Designing an antibody against a molybdate metabolism regulator

The target is a molybdate metabolism regulator from Planococcus, possibly a single domain of it.

Target sequence: MEKSLVCITAYSNKFWKIKAQGNVFIVLYGKIGSGGSVNTKEFPSEELCLKEAYKLIDSKLKKGYRESDQEEEWSSRFSQKLDNLK

Starting antibody Fv, numbered sequentially along each chain: VH: QVQLVQSGGEVKKPGASVKVSCKASGYTFTYADISWVRQAPGQGLEWMGWIDTYNGLINYEQKFQGRVTMTTDTSTGTAYMELRSLTSDDTAVYYCARELDLQFYDDKVDGFDVWGQGTTVTVSS VL: DIQLTQSPDSLAVSLGERATINCKSSQSLHRSGSGLDYLAWYQQKPGQPPKLLIYWASTRYSGVPDRFSGSGSGTDFTLTISSLQAEDVAVYYCQQLYRAPYTFGGGTKVDIK

In silico complex, binder last:
Amino acid sequence: MEKSLVCITAYSNKFWKIKAQGNVFIVLYGKIGSGGSVNTKEFPSEELCLKEAYKLIDSKLKKGYRESDQEEEWSSRFSQKLDNLK
Amino acid sequence: QVQLVQSGGEVKKPGASVKVSCKASGYTFTYADISWVRQAPGQGLEWMGWIDTYNGLINYEQKFQGRVTMTTDTSTGTAYMELRSLTSDDTAVYYCARELDLQFYDDKVDGFDVWGQGTTVTVSS
Amino acid sequence: DIQLTQSPDSLAVSLGERATINCKSSQSLHRSGSGLDYLAWYQQKPGQPPKLLIYWASTRYSGVPDRFSGSGSGTDFTLTISSLQAEDVAVYYCQQLYRAPYTFGGGTKVDIK
Repeated sequence: MEKSLVCITAYSNKFWKIKAQGNVFIVLYGKIGSGGSVNTKEFPSEELCLKEAYKLIDSKLKKGYRESDQEEEWSSRFSQKLDNLK
Repeated sequence: QVQLVQSGGEVKKPGASVKVSCKASGYTFTYADISWVRQAPGQGLEWMGWIDTYNGLINYEQKFQGRVTMTTDTSTGTAYMELRSLTSDDTAVYYCARELDLQFYDDKVDGFDVWGQGTTVTVSS
Repeated sequence: DIQLTQSPDSLAVSLGERATINCKSSQSLHRSGSGLDYLAWYQQKPGQPPKLLIYWASTRYSGVPDRFSGSGSGTDFTLTISSLQAEDVAVYYCQQLYRAPYTFGGGTKVDIK
């Protein structure tokens, strides 16, 4: 499961991306055009991981983030960050 | 021991500005958003806006757009709200309140779990 | 903007009896992704800031007594105090956190009868 969100306003130019694989999800976020920061969380099950991931997605949507079709760009950054944490 | 401590009450004349501070302690400041809420005498709660303390994202309620500025100082863990062009209708208690950013916390709360003590702003001629 | 209508405006309940407060939203507060309803309940006593009681419609905040419960979904929500205590005399507010602006209900004053 994977979602990419952006918040672009007169005051903000931010991205937020999440990928859930098995019982782990990874979040990549920051200013659009930057390398960003990473957050990871592990859960006892895939089901709980997805539930918690959707809570995060909803928390960003309610702040004014919206879905973006910008895919693939973060896949390389995601894989590299994940390898550094394993 | 998590707390938000606000600056003292102020008396202002119409047309002036007020800047209220809200100092956070007992938690990582950038891990929670700060909202500002006001309450006129004998009235209910009115949400004014919030600031994301991590990335600087701002969301102001439309009626305050153009009159309000919300800022933070991450080095001191302090949020600020400035309201300009005051009128007597702005007489109220002004609260800051935090909402935990679910990204940074394992135990989730999706509400305003910690409030400042309130700052009374009185606008009179 | 999402409007919240609380009822009643005031309520008098005998000590130890049940108090019931309603909150109606002008649109659904349910998000299908999380499966949650984004409604919170607060208690406010004179001269004090509000205190969080309930979030996600039915989740009790840490340290809140078991006599406080929230229920409902979509547009219709209820705060119940199962056995009213003297310290429960306050004004109660609902708030939606579905989408900014994070509007509040008008409040319900609860008194001992």

All structures and binding effects here are predicted, not measured.

Q: What happens with heavy-chain D33T and Y105F plus light-chain G33S?

A: Predicted binding is much weaker, and the complex cannot be modelled reliably. Heavy-chain Asp33, in CDR-H1, forms a salt bridge with target Lys63 that neutral threonine cannot keep. Tyr105 and Gly33 only graze the target, so the lost charge is a plausible but unproven cause.

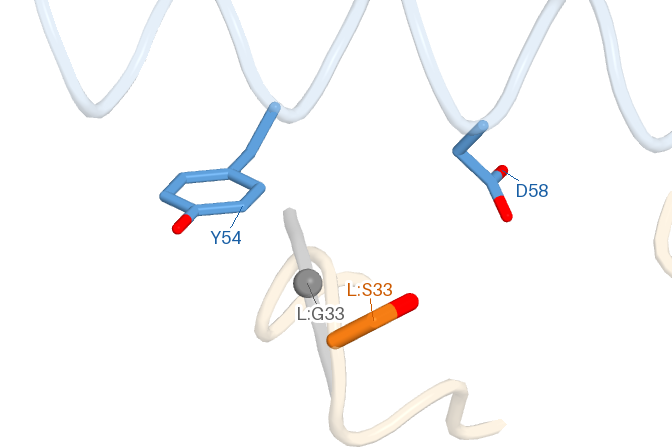
Light-chain G33S near target Tyr54 and Asp58, with the old side chain gray, the new one orange and target residues blue. In every panel, a dashed line is a polar contact in that particular model; the description keeps to bonds found in a majority of the models.

Q: How do heavy-chain D33Q and F104Q fare with light-chain W56S?

A: They are predicted to be severely damaging, leaving no dependable binding mode. Asp33 again loses its charge. Polar residues also replace the aromatic rings of Phe104 (CDR-H3), which rests against target Tyr29, and Trp56 (CDR-L2), which lies along target Lys55. Any of these losses could matter.

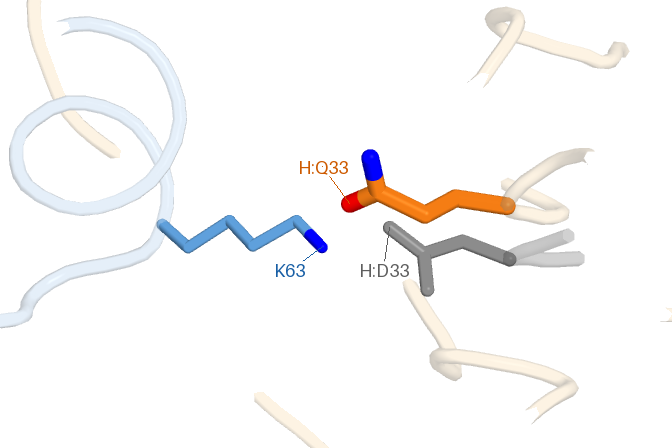
Heavy-chain D33Q beside target Lys63.

Q: What does light-chain R31K do alone?

A: Computed binding goes down, and the antibody's placement becomes uncertain. Arg31, in CDR-L1, lies against Asp58 on the target helix. Lysine keeps the positive charge, so arginine's longer reach or flat guanidinium group probably matters.

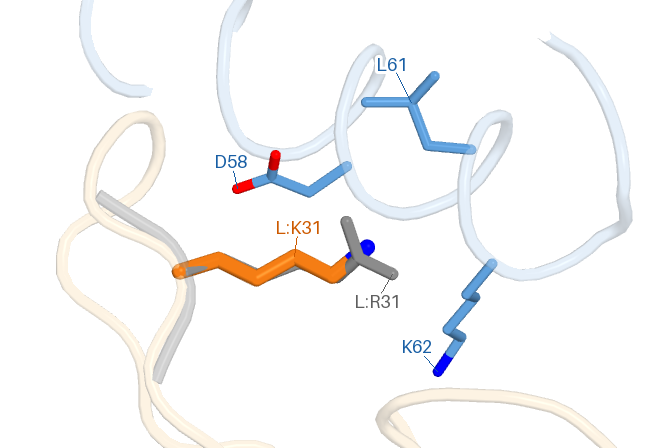
Light-chain R31K with target Asp58, Leu61 and Lys62.

Q: What about heavy-chain Y31N and Y54S with light-chain R99K?

A: The calculation strongly disfavors this candidate and finds no trustworthy complex. Of the mutated residues, only Tyr54 in CDR-H2 has a steady contact, with target Tyr29. Serine is probably too small to cover that ring, though its effect is not isolated.

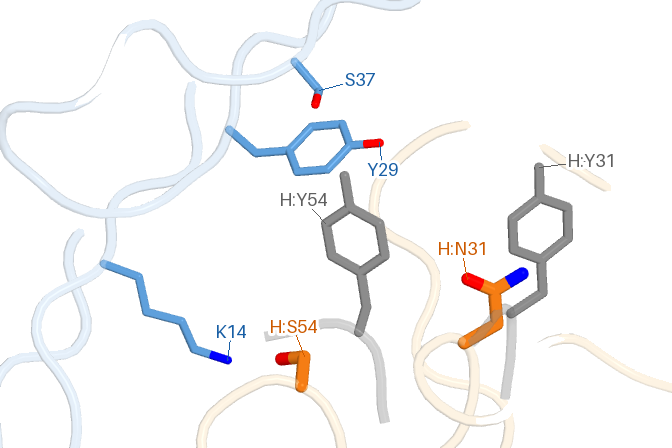
Heavy-chain Y54S and Y31N, with target Lys14, Tyr29 and Ser37.

Q: What follows from heavy-chain N55D and L102I plus light-chain D37N?

A: Predicted binding is stronger, and this candidate becomes the parent sequence. In CDR-H2, Asn55 merely rests against target Lys14, whereas Asp55 adds a salt bridge to it and a hydrogen bond to target Ser12. Heavy-chain Asp52 now pairs with Lys14 too. In CDR-H3, Ile102 extends leucine's contact with target Ser59 to Lys55 and Leu56. Light-chain position 37 stays clear of the target.

Better charge pairing and packing may both contribute, apparently outweighing losses such as the hydrogen bond from light-chain Tyr102 to the target Lys62 backbone.

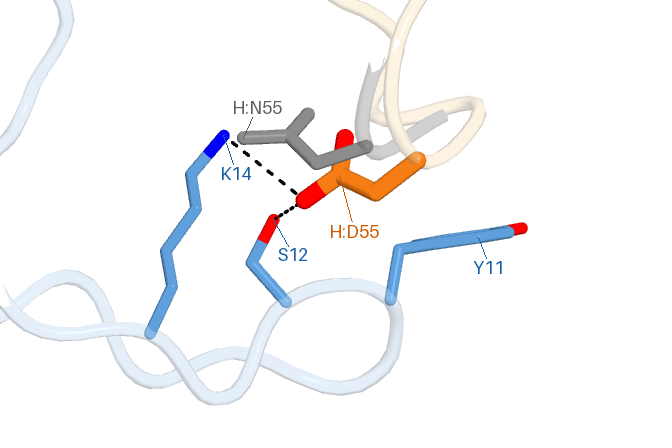
Heavy-chain N55D with target Tyr11, Ser12 and Lys14, the old binder overlaid on the new pose.

Q: How does the calculation treat light-chain R31Y, L36Y and W56F?

A: Computed binding drops sharply, with no reliable model of the complex. In the parent sequence, Arg31 meets target Asp58 and Lys62, while Leu36 and Trp56 lie against target Lys55. Changing all these shapes may spoil the fit to the helix.

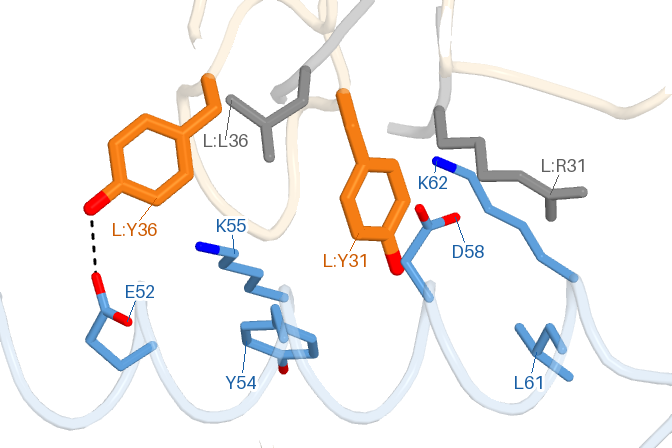
Light-chain R31Y and L36Y near target Lys55, Asp58 and Lys62.

Q: What comes of heavy-chain F104K with light-chain R31H and Y98D?

A: Predicted binding is far weaker. Lys104 gives up phenylalanine's contact with target Tyr29 and brings positive charge toward a lysine-rich surface. His31 hydrogen-bonds to target Asp58 but no longer reaches Lys62. Position 98, in CDR-L3, only brushes that lysine either way. Heavy-chain salt bridges shift too, with Asp52 releasing target Lys14, so the cost may be shared.

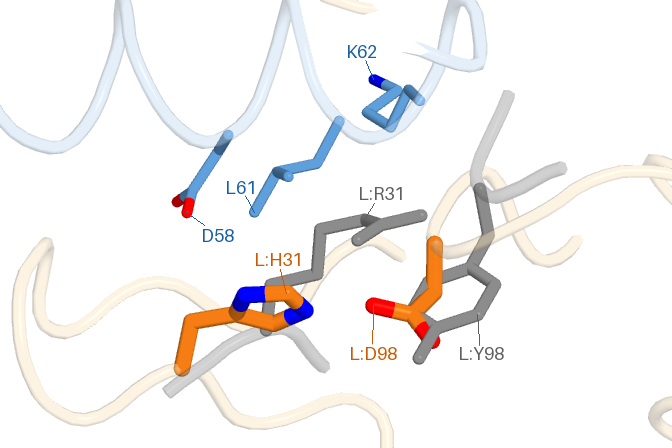
Light-chain R31H and Y98D with target Asp58, Leu61 and Lys62.

Q: How do heavy-chain I102Q and D110S combine with light-chain S34P?

A: The set is heavily disfavored by the calculation, and the binding mode is unresolved. It removes Ile102's hydrophobic side chain from the target helix, the charge pairing Asp110 with target Lys62, and the groups through which Ser34 hydrogen-bonds to target Asp58.

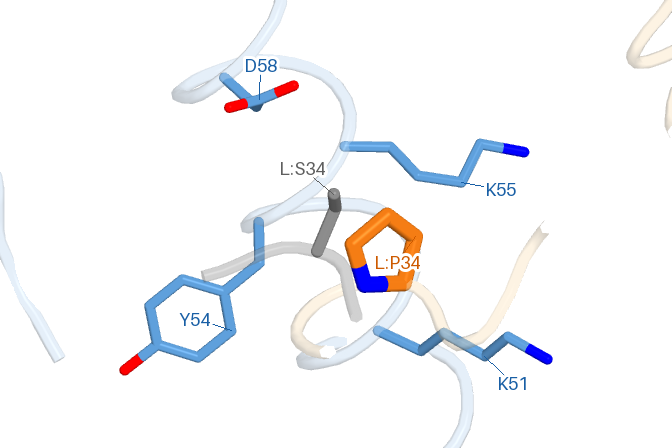
Light-chain S34P near target Tyr54, Lys55 and Asp58.

Q: And light-chain S34P by itself?

A: This mutation alone is predicted to be very damaging, again without a dependable complex. Ser34, in CDR-L1, holds target Asp58 through both backbone and side chain. Proline has neither an amide hydrogen nor a hydroxyl to offer, and it may also distort the loop.

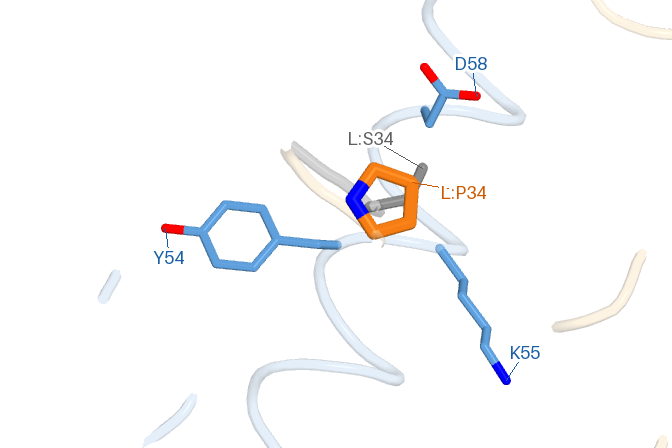
Light-chain S34P with target Tyr54, Lys55 and Asp58.

Q: What is the effect of heavy-chain G56L, I102H and K108Y?

A: Computed binding goes down. His102 gains hydrogen bonds to target Glu52 and Lys41 but loses Ser59. In CDR-H3, Lys108's salt bridge to target Glu52 gives way to glancing tyrosine contacts. Leu56 makes no steady contact, yet nearby Asp52 and Asp55 both release target Lys14, perhaps because replacing glycine reshapes CDR-H2. The new hydrogen bonds apparently fail to compensate.

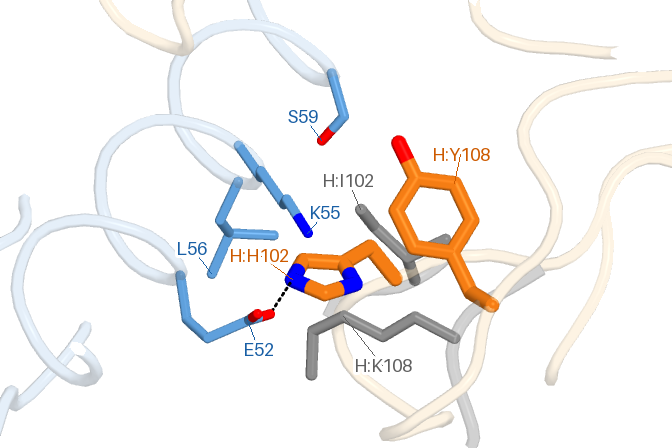
Heavy-chain I102H and K108Y with target Glu52, Lys55, Leu56 and Ser59.

Q: What does light-chain Y102W bring?

A: It is predicted to be advantageous and joins the parent sequence. Tyr102, in CDR-L3, only skims target Lys62, whereas tryptophan lies against both Lys62 and Lys63. Its broader ring likely suits their long hydrocarbon stems. Meanwhile, heavy-chain Glu99 gains a salt bridge to Lys63 as heavy-chain Asp52 loses its own.

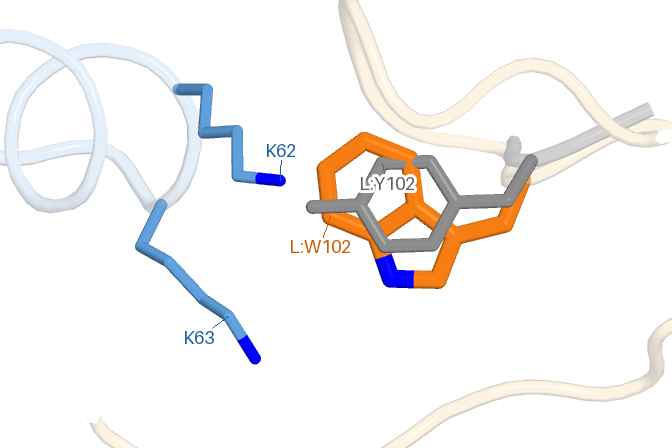
Light-chain Y102W beside target Lys62 and Lys63.

Q: How does light-chain R31Q fare?

A: Predicted binding is much weaker, and no reliable arrangement emerges. Glutamine is shorter than arginine and uncharged, so it may be unable to span target Asp58 and Lys62. Since lysine is also disfavored here, both shape and charge probably count.

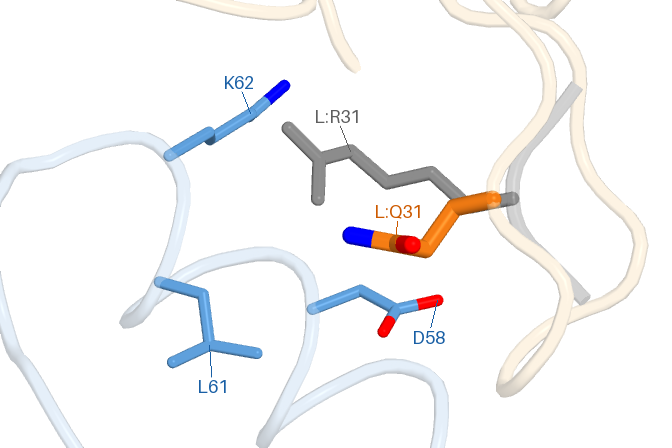
Light-chain R31Q with target Asp58, Leu61 and Lys62.

Q: What happens with heavy-chain D101E and Q103R plus light-chain G33F?

A: Computed binding falls steeply, leaving the complex uncertain. In CDR-H3, Asp101 pairs with target Lys60, and Gln103 hydrogen-bonds to target Trp16 and Lys60. Glutamate lengthens the acid, arginine puts positive charge near that lysine, and phenylalanine adds bulk near target Tyr54 and Asp58. Crowding or repulsion could be responsible.

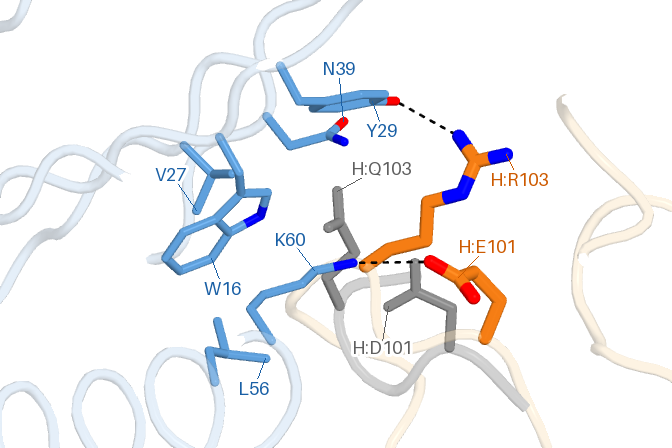
Heavy-chain Q103R and D101E with target Trp16, Tyr29, Leu56 and Lys60.

Q: What about heavy-chain L57E, Y105V and K108Q?

A: The calculation favors this candidate, which becomes the parent sequence. In CDR-H2, Leu57 touches target Thr9 and Ser12. Glu57 instead rests against Tyr11, forms a salt bridge with Lys14 and hydrogen-bonds to Ser12, as Asp55 gives up that bond.

Lys108 pairs with target Glu52 but sits near the like-charged target Lys41. Neutral Gln108 avoids that repulsion and hydrogen-bonds to Glu52 and Lys55. Position 105 still only grazes Lys41. A better charge match is the likely benefit, though no mutation can be credited alone.

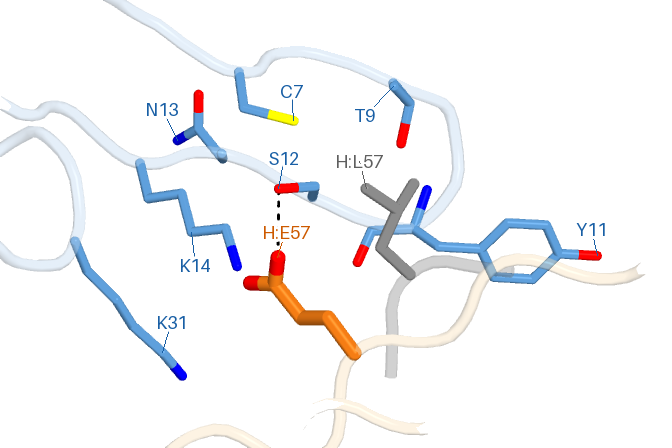
Heavy-chain L57E with target Tyr11, Ser12 and Lys14.

Q: What results from heavy-chain F104I with light-chain S34T and R99S?

A: Predicted binding is far weaker, with no trustworthy placement. Isoleucine removes the ring facing target Tyr29, and threonine's extra methyl may disturb Ser34's close fit to target Asp58. Arg99 has only slight contact with target Lys62, making it a less obvious cause.

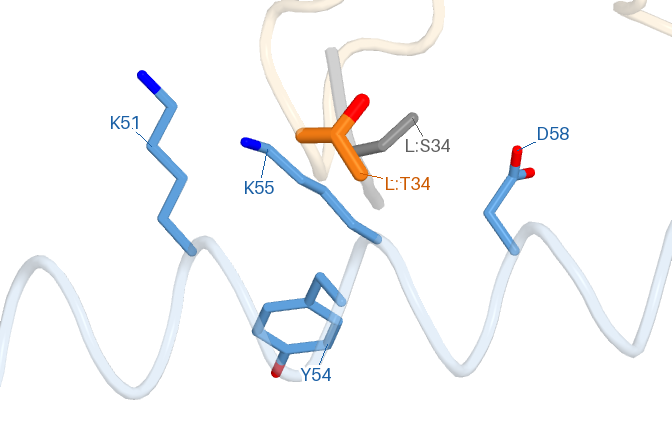
Light-chain S34T near target Tyr54, Lys55 and Asp58.

Q: How do heavy-chain I102P and light-chain R31Y and A100P fare?

A: They are predicted to be strongly damaging. Pro102 keeps target Leu56 and Ser59 but loses Lys55. In CDR-L3, Pro100 loses alanine's backbone hydrogen bond to target Lys62. Tyr31 touches the same residues as arginine but lacks its charge. The prolines may also strain their loops.

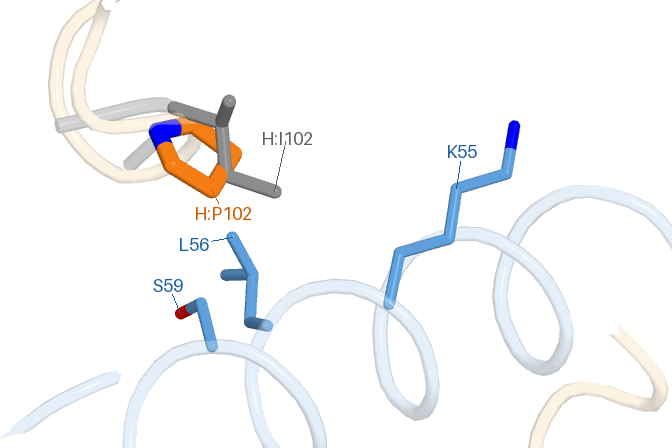
Heavy-chain I102P with target Lys55, Leu56 and Ser59.

The best design overall carries heavy-chain N55D, L57E, L102I, Y105V and K108Q with light-chain D37N and Y102W. Its predicted binding is far stronger than at the start, and its interface is modelled with confidence.

Its sequence: VH: QVQLVQSGGEVKKPGASVKVSCKASGYTFTYADISWVRQAPGQGLEWMGWIDTYDGEINYEQKFQGRVTMTTDTSTGTAYMELRSLTSDDTAVYYCARELDIQFVDDQVDGFDVWGQGTTVTVSS VL: DIQLTQSPDSLAVSLGERATINCKSSQSLHRSGSGLNYLAWYQQKPGQPPKLLIYWASTRYSGVPDRFSGSGSGTDFTLTISSLQAEDVAVYYCQQLYRAPWTFGGGTKVDIK

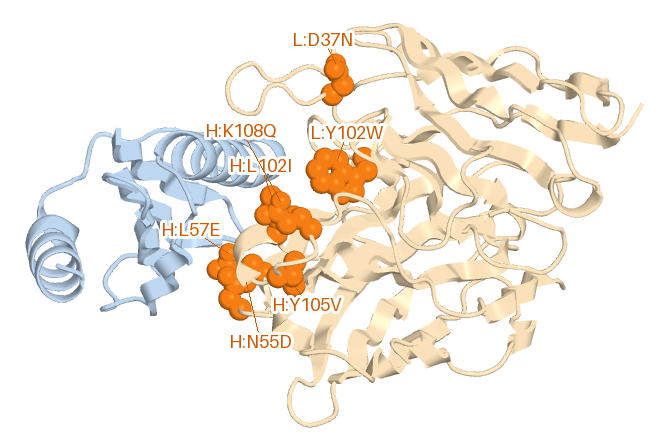
The whole final complex, with the target pale blue, the binder pale orange and side chains that differ from the start as orange spheres.

The predictions favor acidic heavy-chain residues facing the target's lysines: Asp52, Asp55 and Glu57 at Lys14, Asp106 at Lys41, Asp101 at Lys60, and Asp33, Glu99 and Asp110 around Lys62 and Lys63. Neutral, polar heavy-chain Gln103 and Gln108 suit target Trp16 and the Glu52–Lys55 patch, respectively.

The favored packing comes from aromatic heavy-chain Tyr54 and Phe104 at target Tyr29, hydrophobic heavy-chain Ile102 on the helix, and broad light-chain Trp102 over target Lys62 and Lys63. Around target Asp58, single mutations give direct support for keeping light-chain Arg31 and Ser34.

The calculations argue against replacing that arginine, even with lysine, and against proline at light-chain position 34. Less certainly, because the mutations come in groups, they discourage neutralizing the acids, removing aromatic contacts, adding positive charge near target lysines, and placing proline elsewhere in the contacting loops.